A cysteine marks this binding site, sitting where a strand gives way to a short glycine-rich loop and then a helix. It belongs to our target, a PTS EIIB type-2 domain-containing protein from the Terrabacteria group. The structures and binding effects described here all come from computation rather than measurement, so they may be mistaken.

The target sequence: MSQTILVACGTGVATSTHVATALTARLKERGLAVQTKQCRVQDITANLAGVSLVVSTAAAPDSLPVPVLSGVPLLTGIGADDLVDSAESILREKS

The starting design, an 84-residue helical minibinder: SFSYEEFLKYANDNPDEEDLEAEFDLFQEIYDEVRRNGLTRETRRRIREKVLPFAEADIAGLSDEEVDKFMDALIDFMLDIIFG

Co-folded model of the target and the binder:
């Protein structure tokens, strides 16, 4: 049974797709198979059904009922391992 | 060529049609820029200028180095979508 990560970005479809693709590949290297959904940051609250983790490149709402991580490191390459470590820890706790 | 149908494969789950049309227009502008002028340092600079408004919310608060890395990665990915 695979968990779902919601990938959210400010405006760009290309941004969220890049983050989702990179995150999925990195988690697969860690032995985790995940599904992703993509939305605009303003649509996060409408898309939380079945979501274990939100990864957002833009500022997300403060009080979401699931963990939120920044997706920016997956584009910049700065802190990417730490991001993937955090995502892995969260997903393994929920499994 | 790069069609709207191919672009829609990357669309978010809850797309606003005006935002999708604006982003598709951006992809077409990038395609046209590279086809007309080749992929040079100057055309890449013009592409960055066109893309930057679409990434403003994502890069808010980043350092100059982080913005450069973010934008380079995004542009490379968009070019791969268009021409790859």

The binder's second and third helices meet the target from Gly10 to Ala14. Its fourth helix runs from the target's Ala14 and His18 to a patch around Val72 and Leu75, while the loop after its first helix lies beside the target strand carrying Gln38. Each mutant is made from the best design so far, called the parent.

Problem: The binder's Glu23 rests against target Gly12 and Val13 and hydrogen-bonds to the backbone of Val13 and Ala14. What's the predicted binding outcome of E23D?

Solution: No meaningful shift, so the parent stays. Asp23 keeps the bond to Val13 but loses the one to Ala14. Backbone NH groups at the start of a helix welcome a carboxylate, and the shorter acid apparently serves about as well.

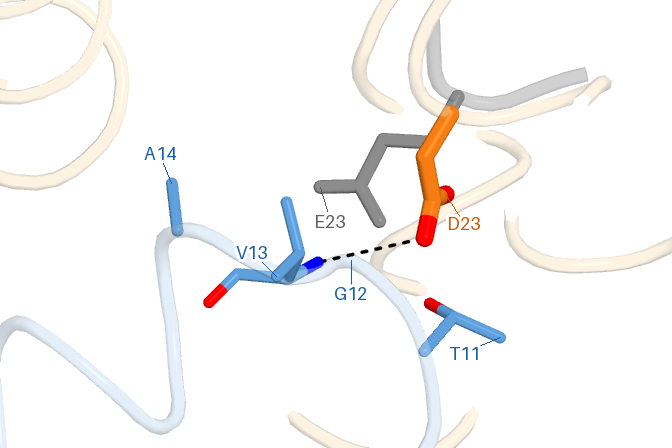
E23D beside target Thr11 to Ala14, with the old side chain in gray, the new one in orange and target residues in blue. Throughout, dashed lines are the polar contacts of just the one model drawn; the text counts only contacts that most of the models share.

Problem: The binder's Asp58 hydrogen-bonds to target Thr57 and the Gly10 backbone, while its Leu74 touches target Ala14 and Thr15. Does D58S/L74Y improve predicted binding?

Solution: No, it makes it worse. Ser58 bonds only to the Thr57 backbone, and Tyr74 meets target Gly12 and Thr15. The lost Gly10 bond or the bulkier ring could be responsible, but this mutant cannot separate them.

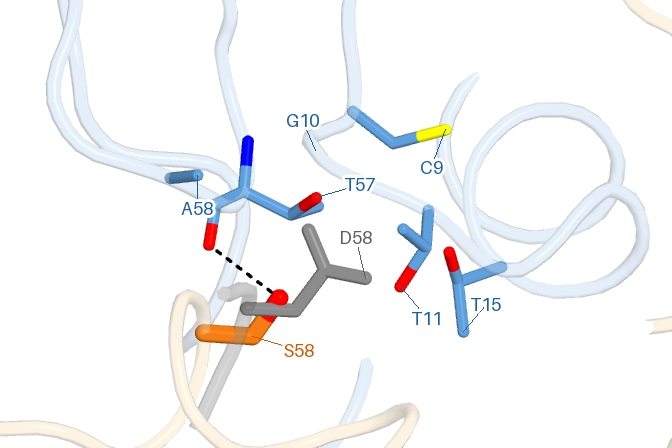
D58S among target Cys9, Gly10, Thr11 and Thr57.

Problem: The binder's Phe54 uses its backbone to hydrogen-bond to target Thr11. Is the F54Y mutant predicted to be a stronger binder than the parent, or a weaker one?

Solution: Neither; it is expected to bind equivalently, and Phe54 stays. Tyr54 keeps that bond, leans on Thr11 and adds a bond to the target's Gly12 backbone. The new bond may only repay the cost of taking the hydroxyl out of water.

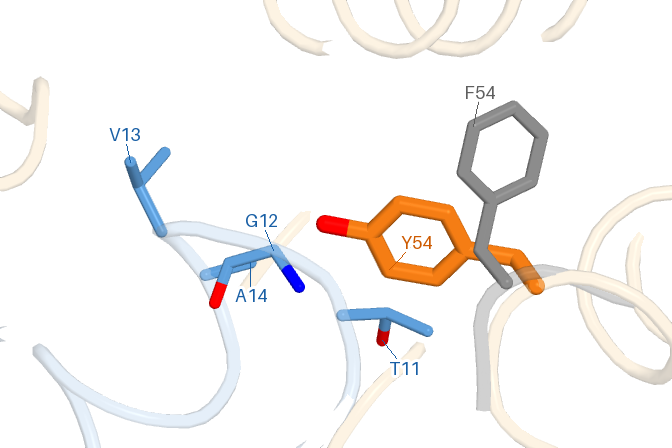
F54Y next to target Thr11, Gly12, Val13 and Ala14.

Problem: The binder's Glu23 holds the backbone of target Val13 and Ala14. Does the E23H mutant outperform the parent in modelled binding?

Solution: No, it underperforms. His23 touches target Thr11 and Val13 but makes neither hydrogen bond. Since aspartate is tolerated, the likely requirement is an acid that can cap the target helix.

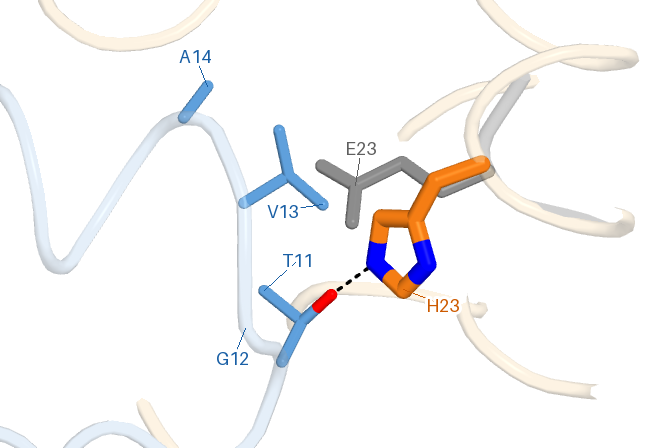
E23H alongside target Thr11 to Ala14.

Problem: The binder's Asn12 hydrogen-bonds to target Ser16 and touches Gln38 and Cys39. Its Phe77 covers target Ala14, Thr17 and His18. Does N12A/F77L raise, lower or preserve predicted binding?

Solution: It lowers it. Ala12 retains only Gln38, and Leu77 only His18. The binder's Asp13 and Asn14 also lose their bonds to target Gln38 and Asn47. A loosened loop is a plausible cause, though neither change is tested alone.

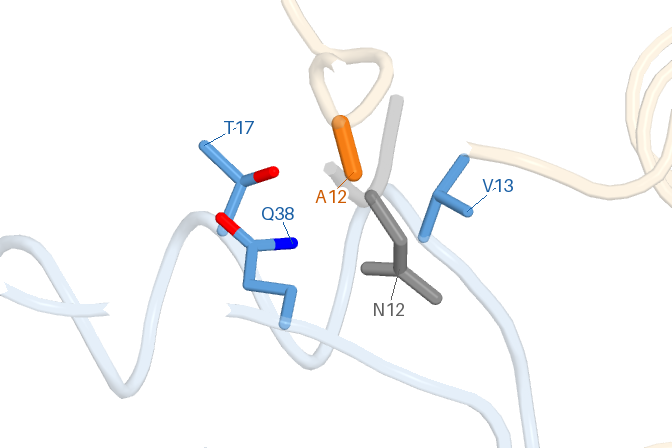
N12A near target Val13, Thr17 and Gln38, with the old binder laid onto the new pose.

Problem: Leu62, in the loop before the binder's fourth helix, sits against target Val72. What's the computed binding outcome of L62D?

Solution: A large reduction. Asp62 finds no lasting partner on the target, and across the interface the binder's Asn12 loses its contacts too. Valine offers a charge nothing to pair with, so the aspartate probably prefers water.

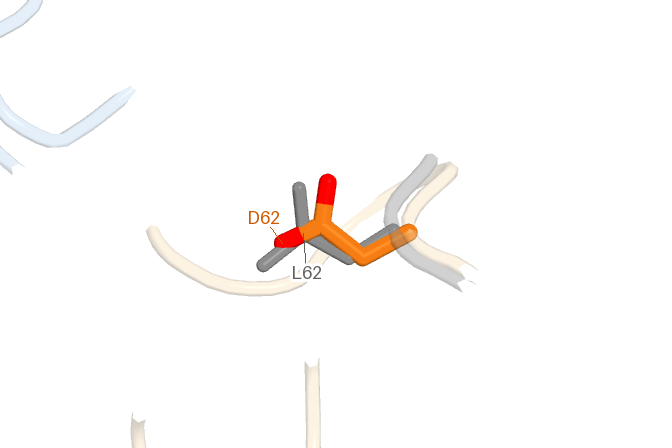
L62D, with the old binder laid onto the new pose and no target residue near enough to draw.

Problem: The binder's Asp58 bridges target Gly10 and Thr57 with hydrogen bonds. Does D58H improve predicted binding?

Solution: No, it makes it much worse. The mutant cannot be placed reliably on the target, so there are no new contacts to read. A larger, mostly neutral ring presumably fits poorly where a compact carboxylate meets the loop.

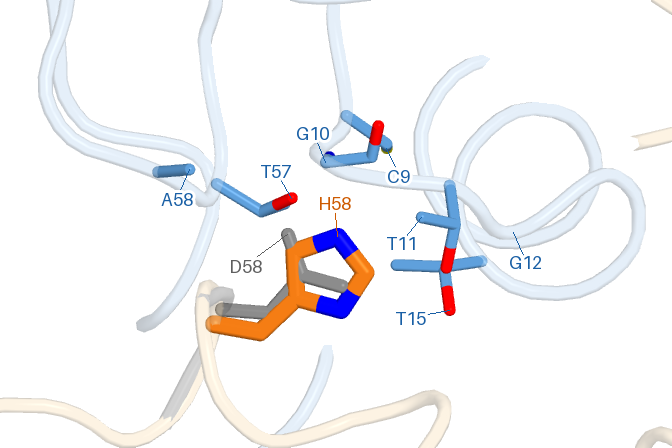
D58H with target Cys9 to Gly12, Thr15 and Thr57.

Problem: D58T swaps that same aspartate, the partner of target Gly10 and Thr57, for a small branched side chain with a hydroxyl. Should we expect a stronger binder than the parent, or a weaker one?

Solution: A far weaker one is predicted, again with no trustworthy bound arrangement. Together with the histidine and serine mutants, this suggests that polarity is not enough and that aspartate's charge and shape matter.

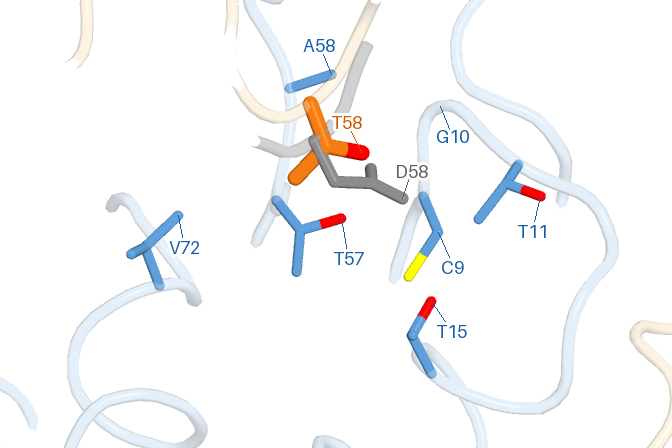
D58T with target Cys9, Gly10, Thr11, Thr57 and Ala58.

Problem: The binder's Glu23 bonds to the backbone of target Val13 and Ala14, and its Phe77 lies over target Ala14, Thr17 and His18. Does E23M/F77V outperform the parent in predicted binding?

Solution: No, it underperforms badly, and its position on the target is uncertain. Methionine cannot cap a helix as an acid does, which would fit the earlier changes at position 23, but the valine may contribute as well.

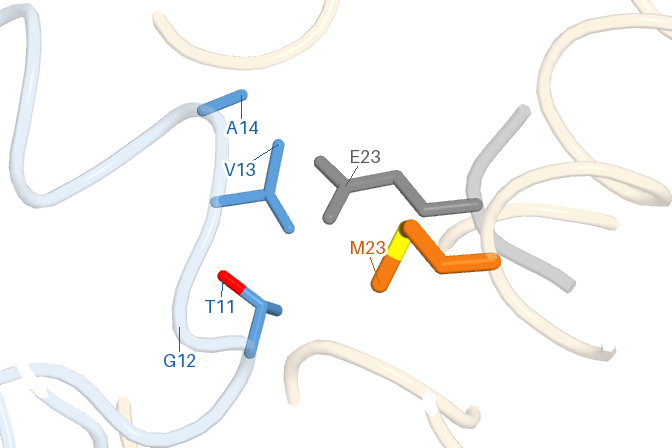
E23M facing target Thr11 to Ala14.

Problem: Pro15, in the binder's first loop, has no consistent contact with the target. Does P15F raise, lower or preserve modelled binding?

Solution: It raises it, and this mutant becomes the parent. Phe15 nestles among target Val13, Gln38, Cys39 and Arg40. The loop's other contacts shift: binder Asn14 gains a bond to the Gln38 backbone, while binder Asn12 and Asp13 give up bonds to target Ser16 and Gln38, respectively. The surface buried by the ring likely outweighs those losses.

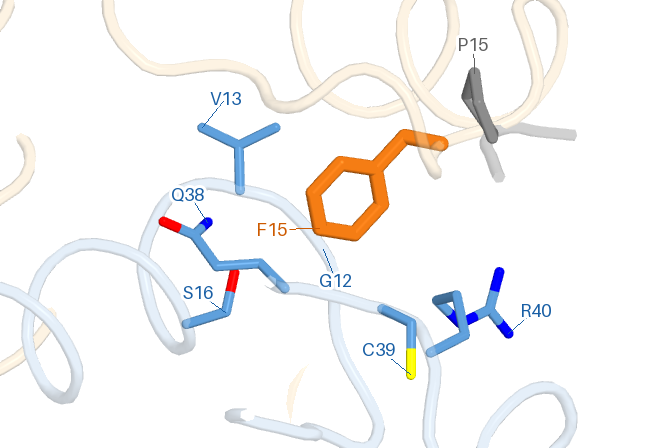
P15F among target Val13, Gln38, Cys39 and Arg40.

Problem: The binder's Asn14 now bonds to the target's Gln38 backbone and touches Cys39. What's the predicted binding outcome of N14Y?

Solution: A reduction. Tyr14 rests on Gln38 without the hydrogen bond, and the binder's Phe15 loses its own contact with Gln38. A second ring seems to disturb the loop's fit along the strand.

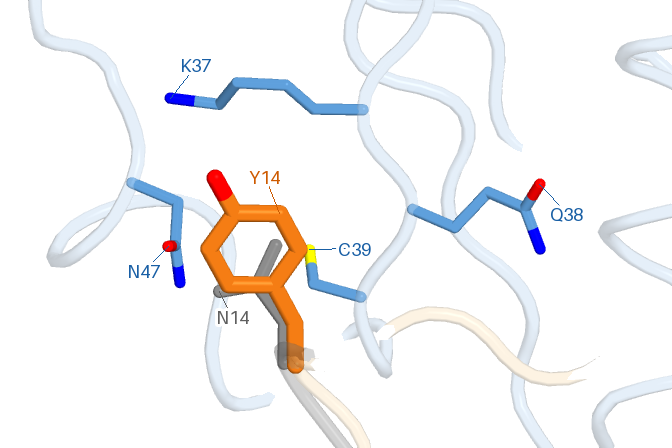
N14Y beside target Lys37, Gln38, Cys39 and Asn47.

Problem: The binder's Phe77 still spans target Ala14, Thr17 and His18. Does F77T improve computed binding?

Solution: Yes, by a wide margin, making this the new parent. Thr77 touches only His18, but it also hydrogen-bonds to it. The binder's Tyr10, meanwhile, stops resting on Thr17. Histidine may prefer a small polar partner to a large greasy one. Leucine and valine cannot offer that bond, although both were tried only alongside other changes.

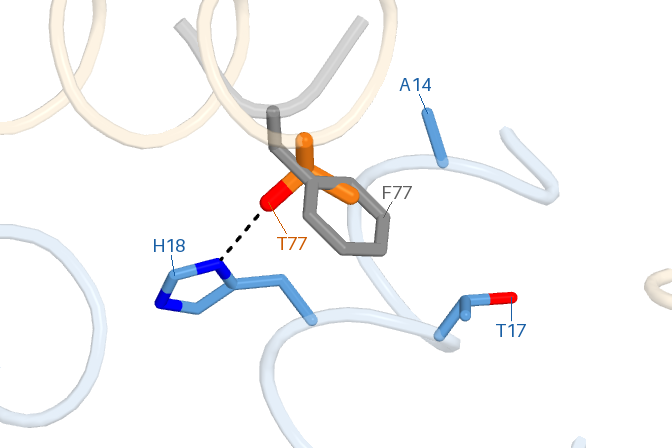
F77T opposite target Ala14, Thr17 and His18.

Problem: The binder's Ala57, in the third helix, only grazes target Gly10 and Ala58. Is the A57E mutant modelled as a stronger binder than the parent, or a weaker one?

Solution: Neither; the predictions are about equal, so the alanine stays. Glu57 makes fuller contact with both residues but gains no hydrogen bond or salt bridge, which may be why the extra reach earns nothing.

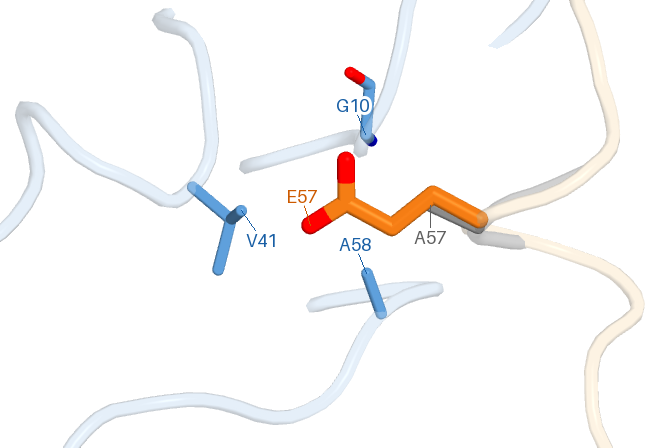
A57E near target Gly10, Val41 and Ala58.

Problem: By now the binder's Asp13 has no stable hold on the target, while its Asn14 bonds to the target's Gln38 backbone and touches Cys39. Does D13G/N14D outperform the parent in predicted binding?

Solution: Yes, it outperforms, and both changes are carried forward. Gly13 just brushes target Lys37 and Gln38. Asp14 pairs backbone to backbone with Gln38 and hydrogen-bonds to target Asn47, despite the like charge of target Asp43 nearby. The binder's Asn12 adds bonds to the backbone of target Thr36 and Gln38. Glycine's flexibility may let the loop align with the strand while aspartate secures it, but the credit belongs to the pair.

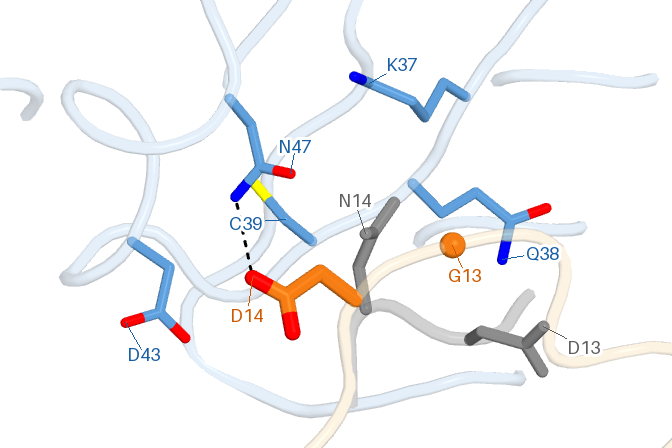
D13G/N14D along target Lys37 to Cys39, with Asp43 and Asn47.

Problem: The binder's Asp14 bonds to target Gln38 and Asn47, and its Phe15 contacts target Gly12, Val13 and Gln38 to Arg40. Does D14L/F15H raise, lower or preserve expected binding?

Solution: It lowers it. Leu14 touches target Val13 and Cys39 but makes no hydrogen bonds, and His15 has no lasting contact. The binder's Tyr10 and Asn12 lose bonds as well. The leucine appears to take over part of the ring's old spot, probably too little to replace both the ring and the strand pairing.

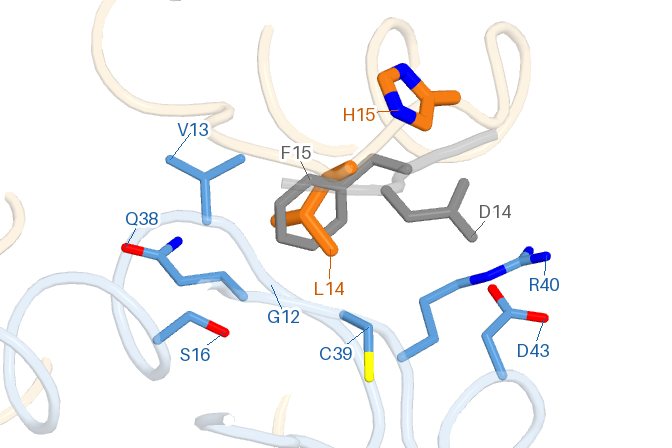
D14L/F15H near target Val13, Gln38, Cys39, Arg40 and Asp43.

Problem: The binder's Leu62 still sits against target Val72. What's the predicted binding outcome of L62K?

Solution: A reduction, so the leucine stays. Lys62 still reaches Val72, but the binder's Phe70 loses touch with target Thr76. Lysine's long carbon chain can probably imitate leucine in part, as aspartate cannot, yet neither charged residue suits this patch.

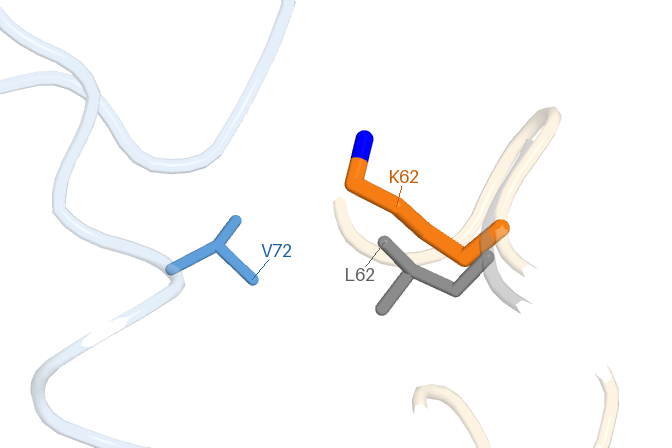
L62K beside target Val72.

The best design overall is D13G/N14D/P15F/F77T. It is predicted to bind far better than the starting design, and its interface is modelled with confidence.

Its sequence: SFSYEEFLKYANGDFDEEDLEAEFDLFQEIYDEVRRNGLTRETRRRIREKVLPFAEADIAGLSDEEVDKFMDALIDTMLDIIFG

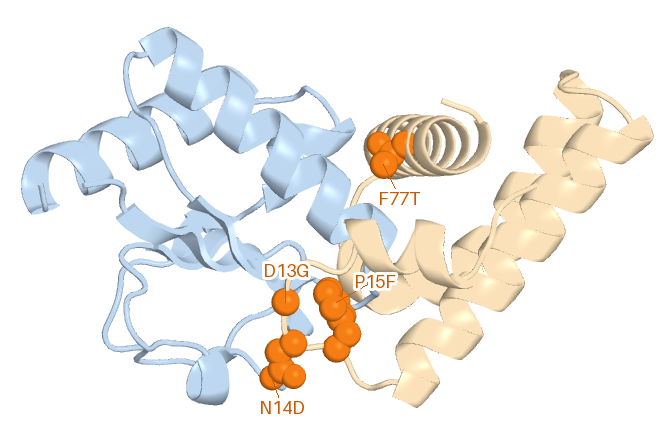
The final complex, with the target in pale blue, the binder in pale orange and the side chains that differ from the start as orange spheres.

So what does this target want? Around its glycine-rich loop, the predictions favor two acids on the binder. One is aspartate at 58, which in the final design bonds to target Gly10, Thr11 and Thr57. The other is glutamate or aspartate at 23, capping the target helix that begins at Val13. They also favor hydrophobic side chains in specific places: phenylalanine at binder position 15, between target Val13 and the Gln38 strand, and leucine at 62, against target Val72. The binder's Phe70 on that same patch and its Asp19 salt bridge to target Arg40 appear in both the first and final designs, but neither is tested.

Opposite target His18, the predictions strongly prefer a small, hydrogen-bonding threonine to phenylalanine at binder position 77. Along the target strand, they favor a loop that pairs with the backbone, here carrying Gly13 and Asp14 together. They argue against giving up the acid at binder position 23 or 58, placing a charge at 62, or putting a bulky side chain at 14. Extra contact from tyrosine at 54 or glutamate at 57 brings no predicted gain.